Recognition of a DUF559 domain-containing protein by a helical minibinder

The site on this DUF559 domain-containing protein poses a problem of mixed chemistry. Leucine, proline, alanine and aromatic side chains lie among serines, a glutamine and several charged residues, spread over helices, loops and a strand. A binder has to cover the nonpolar surface while leaving each polar group either a partner or access to water.

The target sequence is: MHNHKHLEERRKELRKSLTPAEASLWKSLQRKQLKNRKFRRQHSINNFIVDFYCASEKLIVELDGAVHLDFAQQNYDYERTQILENLGFRIIRFENKLIFENLPEVLENIASHFKD

The starting binder, 63 residues long, is: MTIEELESRMAFLARIIKEAAEAQAAYAANSGNIEGQDAAQEIINKSVSEFEYLLRELKKAQQ

Co-folded model of the target and the binder:
């Protein structure tokens, strides 16, 4: 019975937060800086909040921090991924640490998923 | 700076980033106040740039 409403409120709290790693990546993605692609931050796709996405490429980029993952969160993440991929989005994930250790490689990796 | 001073400043900057992002979301919800959103974004960008620098210094101090 633990429960869909509680998870939604926890997701609302996460949407209000911006970590240093997220802010660092956003600084390089905003204003079409990466190969003229428009990224959006903390935006809804099918009622799911994603870290960053580029609509023209159907590409979602998420930062995978040291987040506590119990069974309910793991099942939610799996179902979320299945729904988004069924909608045609590709999801790529980077560890937060890599944002600080080698941002140029992260950006190159993201761009390598662009269609051109 | 000592390791403790580096860590303390980094924690402060992380708080500033979080608070500026919250302010930015509030500006967006209230009539789309673009000027406020832009000001918050500049605070975020400057704060993360300093955080990145301090993280590099922290790693050097821990070697």
């Amino acid at each position: 019975m633990h429960n869909h409403k509680h998870l939604e409120e926890r997701r609302k709290e996460l949407r209000k937060s911006l970590t240093p790693a997220e802010a660092s990546l956003w600084k390089s993605l905003q204003r079409k800086q990466l190969k003229n692609r428009k990224f959006r931050r903390q935006h809804s796709i099918n009622n799911f909040i994603v870290d960053f996405y580029c609509a023209s490429e159907k590409l979602i980029v998420e930062l995978d921090g040291a987040v506590h993952l119990d069974f309910a969160q793991q099942n939610y993440d799996y179902e979320r991924t299945q729904i988004l991929e069924n909608l045609g989005f590709r999801i790529i994930r980077f560890e937060n640490k890599l944002i600080f250790e080698n941002l140029p490689e992260v950006l190159e990796n993201i761009a390598s998923h662009f269609k051109d | 700076m000592t390791i403790e001073e580096l860590e303390s400043r980094m924690a402060f900057l992380a708080r500033i980033i979080k608070e500026a992002a919250e302010a930015q979301a509030a500006y967006a919800a209230n009539s789309g106040n673009i000027e406020g959103q832009d000001a918050a974004q500049e605070i975020i960008n400057k704060s993360v740039s300093e955080f990145e620098y301090l993280l590099r210094e922290l790693k050097k101090a821990q070697q």

All structures here are computed, as is every judgment that an edit helps or harms binding; none is measured.

Two binder helices face the site. On helix 1, A14, I17 and A21 lie against the target's L18 and P20, and Q24 forms a hydrogen bond with target R41. Helix 2 runs from Q41, beside target W26 and Q30, through V48 in the middle of the interface, to F51, E52 and L55 around target F100. Beyond them, binder K59 pairs with target E101. Each variant is made from the best design so far, called the current lead, and is compared with it.

1. According to the structural model, Q24K+V48W decreases binding to the target. In the lead, binder Q24 hydrogen-bonds to target R41, and binder V48 fits among target P20, A23, S24 and K27. Lysine would bring a positive charge toward the arginine, and tryptophan may be too large for the valine's space. The variant has no reliable bound structure, so both explanations are inferred from the old contacts.

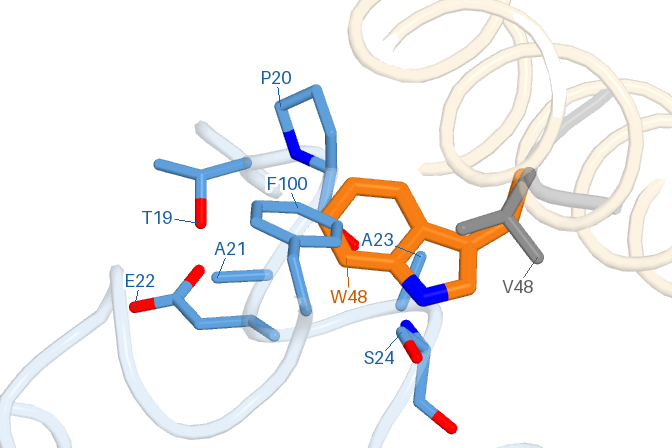
V48W is laid onto the lead's pose near target P20, A23 and S24, with the old side chain gray, the new one orange and target residues blue. Dashes in these pictures mark polar contacts in a single prediction; the description keeps to bonds found in a majority of the models.

2. Swapping in I17R+V48A is predicted to leave a weaker binder. Binder I17 covers target L18 and P20, a nonpolar surface that offers little to a charged arginine. Alanine at binder position 48 also shortens a central side chain. No dependable complex emerges, and the loss cannot be divided between the edits.

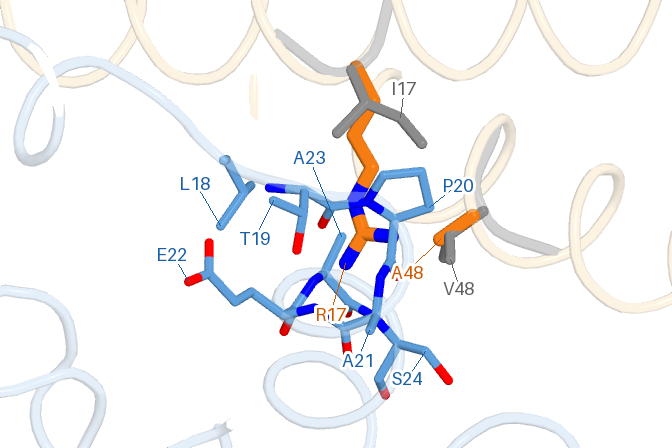
I17R and V48A are shown with target L18, P20, A23 and S24.

3. For I44K+L55F, the prediction is a regression from the current lead. Both positions make hydrophobic contacts from helix 2, I44 with target L18 and L55 with target F100. Burying a lysine is generally costly, and a rigid ring may not fit where leucine does, but the model cannot place this variant well enough to show either effect.

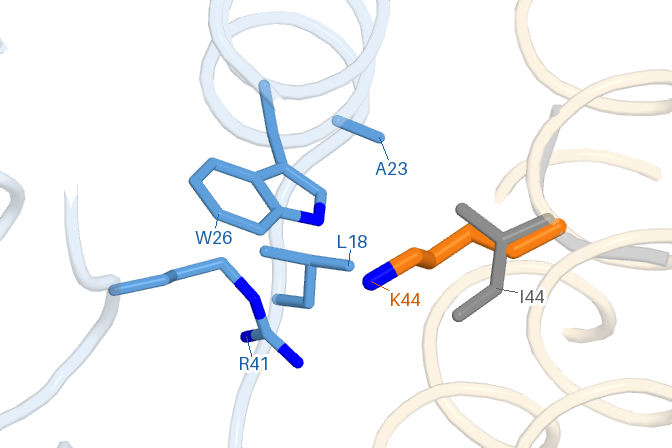
I44K appears beside target L18, A23, W26 and R41.

4. Should Q41H be made, recognition of the target is expected to deteriorate. Binder Q41 forms a hydrogen bond with target W26 and rests against target Q30. Histidine can also form hydrogen bonds, but its ring holds the polar atoms at a different reach and angle. That mismatch is a plausible cause, although the new contacts are uncertain.

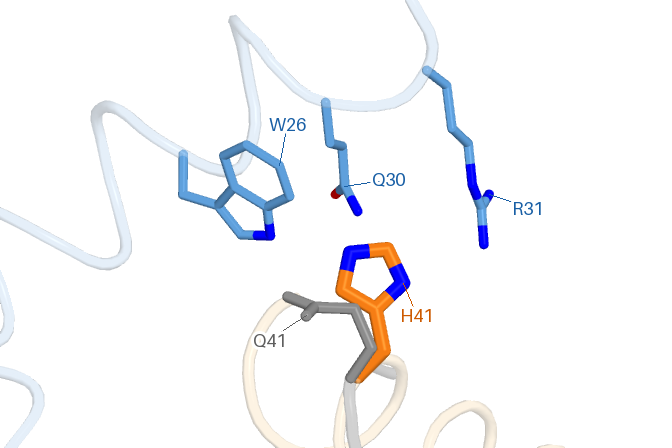
Q41H is drawn with target W26, Q30 and R31.

5. The computed verdict on I17V+Q41D is reduced binding. Valine offers target L18 and P20 one carbon fewer than isoleucine does. Aspartate is shorter than glutamine and negatively charged, so it may fail to keep the bond to target W26. Either shortening could loosen the fit, and no trustworthy pose is available to distinguish them.

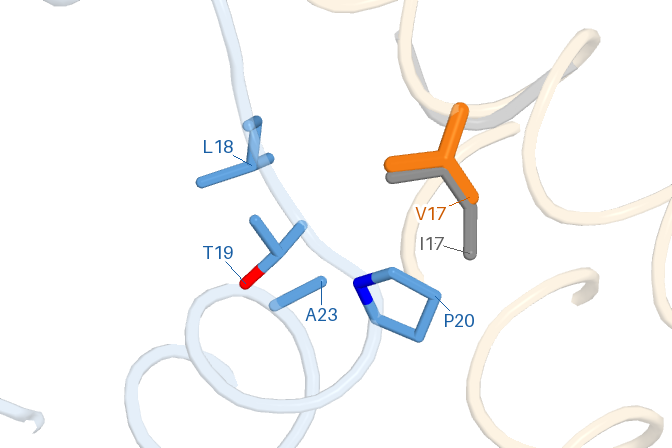
I17V is seen against target L18, T19, P20 and A23.

6. Under N45Y+V48D, the predicted affinity moves downward. Binder N45 lies against target K27, which binder V48 also touches. An aspartate might seem a partner for that lysine, but at position 48 it would probably have to shed water beside the nonpolar target P20 and A23. Tyrosine adds bulk one turn away and may contribute too; the bound geometry is unresolved.

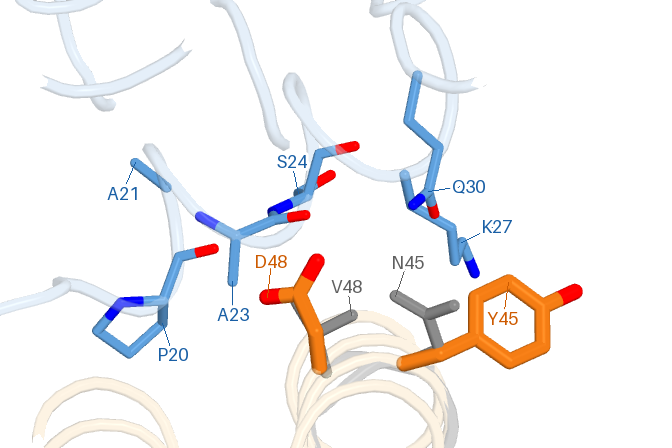
N45Y and V48D appear with target P20, A23, S24, K27 and Q30.

7. In the model, Q24M+E52D decreases binding. Methionine cannot reproduce the glutamine's hydrogen bond to target R41. Binder E52 has several jobs, hydrogen-bonding to target S24, forming a salt bridge with target K27 and lying against target F100. Aspartate keeps the charge but may lack the reach, though without a settled pose neither edit can be singled out.

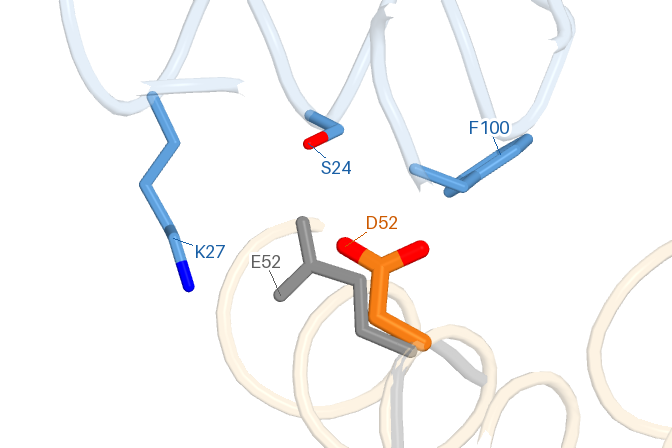
E52D is shown among target S24, K27 and F100.

8. Introducing I17V+A21N is expected to weaken the binder. Its I17 and A21, a turn apart on helix 1, share the covering of target L18. The edits trim one side chain and put a larger, polar amide in place of the other. This probably spoils the nonpolar fit, although the variant's own contacts cannot be read with confidence.

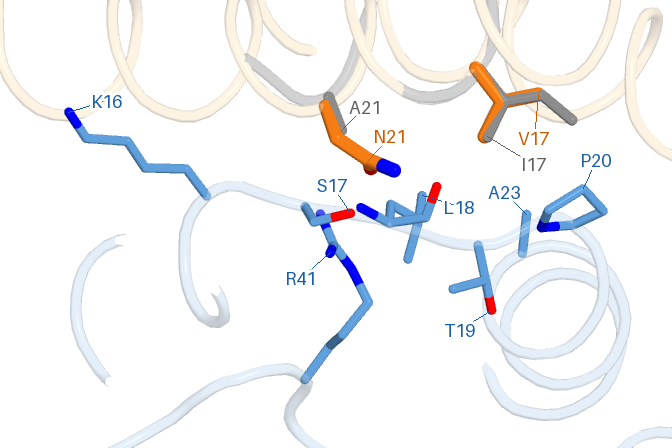
I17V and A21N are drawn near target S17, L18, P20 and R41.

9. E22D+E52T registers as a computed step back from the current lead. Binder E22 only grazes target K16, whereas binder E52 engages target S24, K27 and F100. Threonine is short, neutral and less suited to a helix, which makes E52T the likelier cause. The paired edits and the uncertain pose leave that unproven.

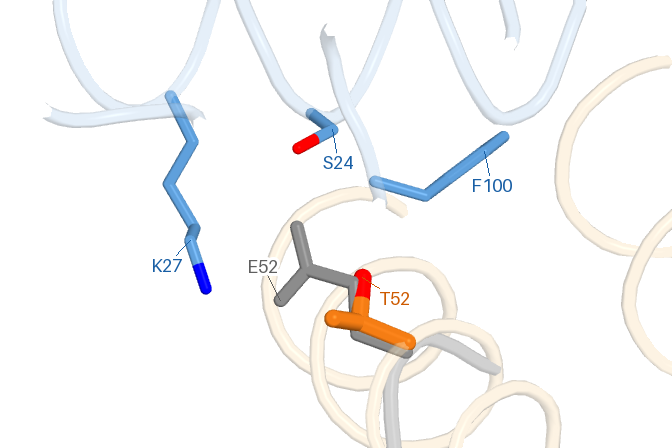
E52T appears with target S24, K27 and F100.

10. If I17R+K18E is made, modelled recognition deteriorates, and the starting design remains the lead. Arginine again replaces the isoleucine over target L18 and P20, while the second edit reverses a charge that only brushes target S17 and L18. No reliable complex is found. Every edit at binder position 17 has accompanied a loss, though always alongside another edit.

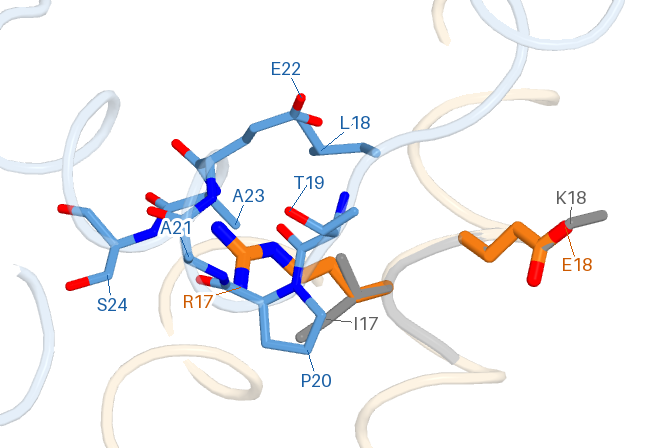
I17R and K18E are shown near target L18, T19 and P20.

11. The predicted verdict on F51Y is greatly improved binding, and the edit is carried forward in a new lead. Tyrosine lies against target P20 and F100, just as phenylalanine does, and on the other helix binder K18 now settles against target S17. The added hydroxyl has no identified hydrogen-bond partner on the target. It may favor a slightly different seating of the binder, but the contacts do not explain so large a gain.

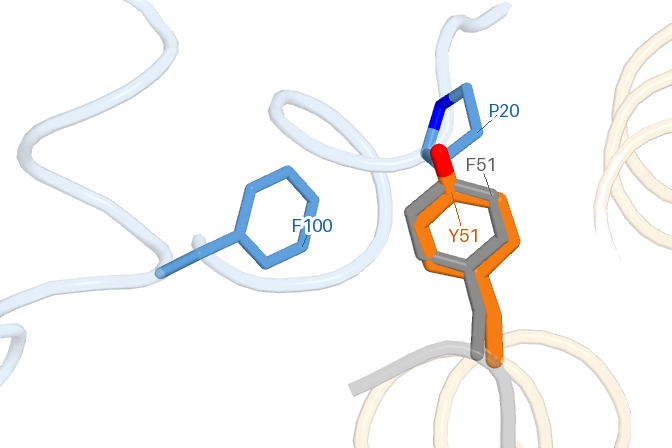
F51Y is drawn with target P20 and F100.

12. Under V48A, the computed affinity falls steeply. The lead's valine touches target P20, A23, S24 and K27, and without its two methyl groups the model finds no convincing placement for the binder. In this lead, at least, the other contacts seem unable to make up for less packing at the center.

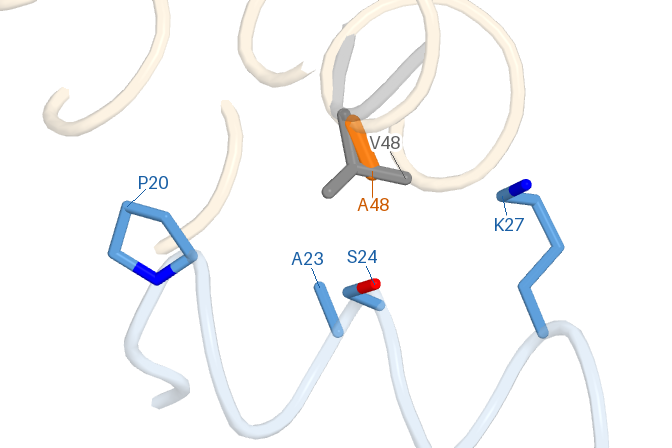
V48A is seen among target P20, A23, S24 and K27.

13. According to the model, K18N+Y51F sharply decreases binding and leaves the pose in doubt. The shorter asparagine may lose the lysine's contact with target S17, while phenylalanine removes the hydroxyl from the ring beside target P20 and F100. Undoing the edit of variant 11 could be enough to account for the loss, so little can be concluded about K18N.

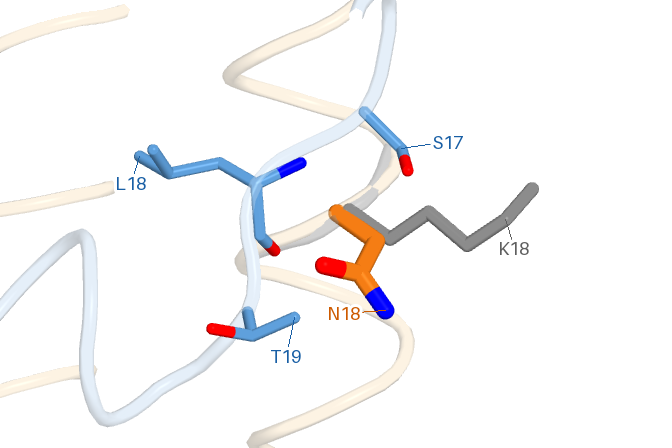
K18N appears beside target S17, L18 and T19.

14. Swapping in Q41F+E52N is predicted to give a much weaker binder. Phenylalanine cannot keep the glutamine's hydrogen bond to target W26, and asparagine has no charge to pair with target K27. Helix 2 would thus lose polar attachments at two widely spaced points, which may be why no well-defined complex results.

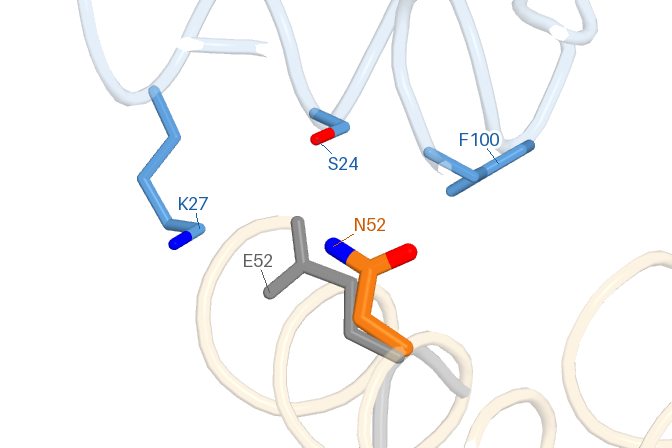
E52N is shown with target S24, K27 and F100.

15. For E52D alone, the calculation gives a large regression from the current lead, with no secure pose. The charge is unchanged and only one methylene group is removed, so a negative charge at this position is evidently not enough. Glutamate's length probably lets the carboxylate reach target S24 and K27 while the side chain rests against target F100.

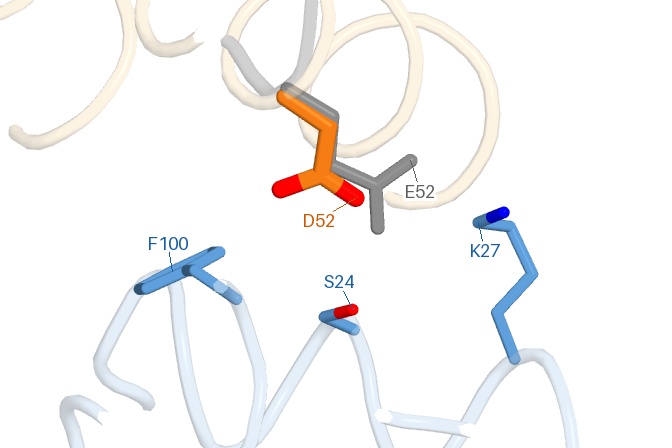
E52D is drawn beside target S24, K27 and F100.

16. Should A14G be made, recognition is expected to deteriorate severely. The methyl group of binder A14 sits against target P20, whereas glycine hardly reaches the proline. Glycine also makes a helix less stable, so lost packing and a looser helix 1 may both contribute.

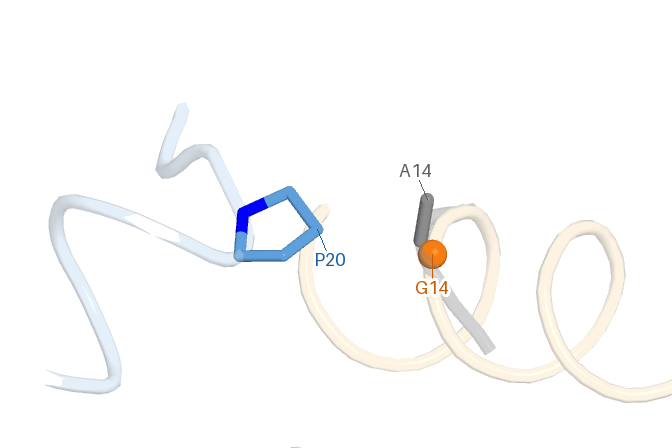
A14G appears next to target P20.

17. The modelled verdict on A25D+V48A is improved binding, and both edits pass into the lead. Binder A25, on helix 1, has no steady target contact, but aspartate there forms a salt bridge with target R15. Binder A48 keeps contact with target A23 and K27 and gives up P20 and S24, while binder I17 now also reaches target A23. Variant 12 differs from this one only in lacking A25D, so the aspartate accounts for the rescue, probably through its new charge pair. Whether alanine is better than valine once D25 is present remains untested.

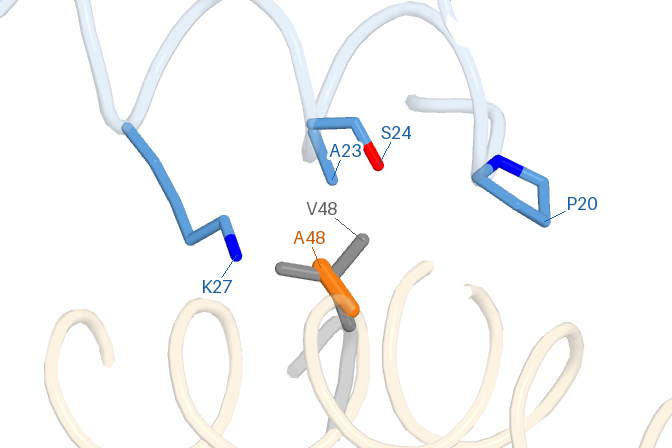
V48A is shown with target P20, A23, S24 and K27.

18. Under A21G+Q41M, the predicted affinity moves upward, and both edits are kept. Binder G21 only skims target L18 and R41, where alanine rested on L18. Binder M41 gives up the hydrogen bond to target W26 and lies along target Q30. Elsewhere, binder D25 gains a salt bridge with target R41, binder I44 gains contact with target A23, and binder A48 loses contact with target K27. Removing the methyl at position 21 may ease the approach of aspartate and arginine, but neither edit can be credited alone.

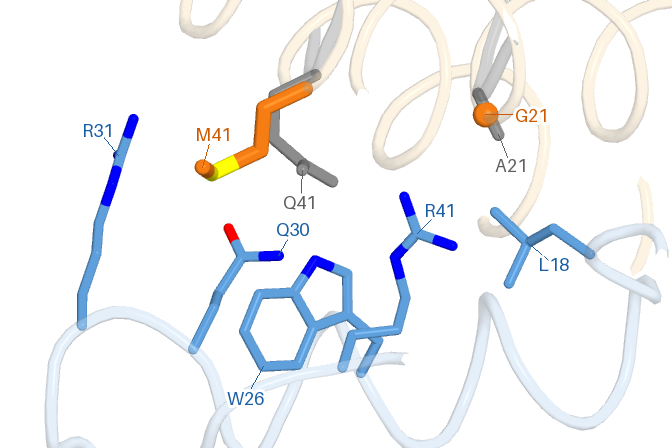
A21G and Q41M are drawn with target L18, W26, Q30, R31 and R41.

19. According to the structural model, D25V+E52M greatly decreases binding. In the lead, binder D25 pairs with target R41, and binder E52 pairs with target K27 and hydrogen-bonds to target S24. Methionine might still touch target F100, but neither replacement can form a salt bridge. Losing a charge pair from each helix is the likely cause, although the variant yields no reliable structure.

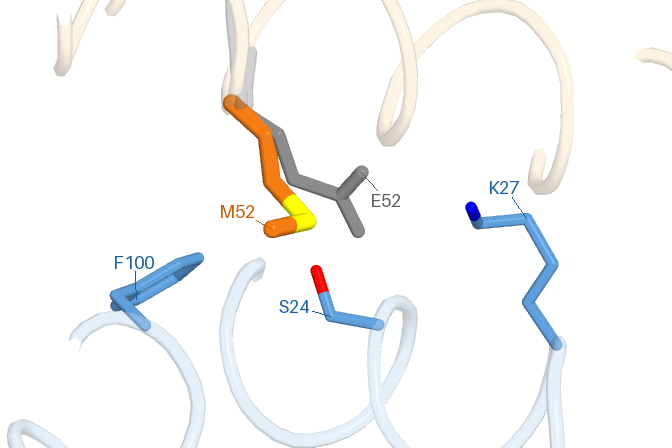
E52M is seen among target S24, K27 and F100.

The best design is variant 18, which carries A21G+A25D+Q41M+V48A+F51Y. It is predicted to bind far better than the start, and its interface is modelled with confidence.

Its sequence is: MTIEELESRMAFLARIIKEAGEAQDAYAANSGNIEGQDAAMEIINKSASEYEYLLRELKKAQQ

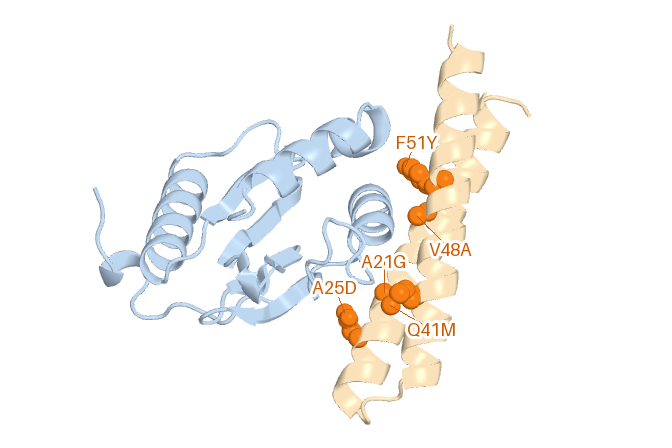
The whole final complex is shown with the target pale blue, the binder pale orange and the side chains that differ from the start as orange spheres.

For this target, the predictions favor a close nonpolar cover over its L18, P20, A23 and F100, supplied by binder A14, I17, I44, A48, Y51 and L55. Single edits support tyrosine over phenylalanine at position 51 and alanine over glycine at 14. The case for isoleucine at 17 and 44 and leucine at 55 rests on their contacts and on paired edits. Position 48 appears to suit a small nonpolar residue, with alanine succeeding only alongside D25.

Around that cover, the predictions favor acidic side chains that reach the target's basic ones: aspartate at binder position 25 for target R41 or R15, and glutamate at 52 for target K27 and the neighboring S24. Binder Q24, N45 and S49 add hydrogen bonds to target R41, Q30 and K27, respectively. Binder position 41 does best with a long, flexible side chain, either glutamine or, together with G21, methionine. The models argue against shortening or neutralizing binder E52 and, less directly, against placing charge at binder positions 17, 44 or 48, or a bulky ring at 48.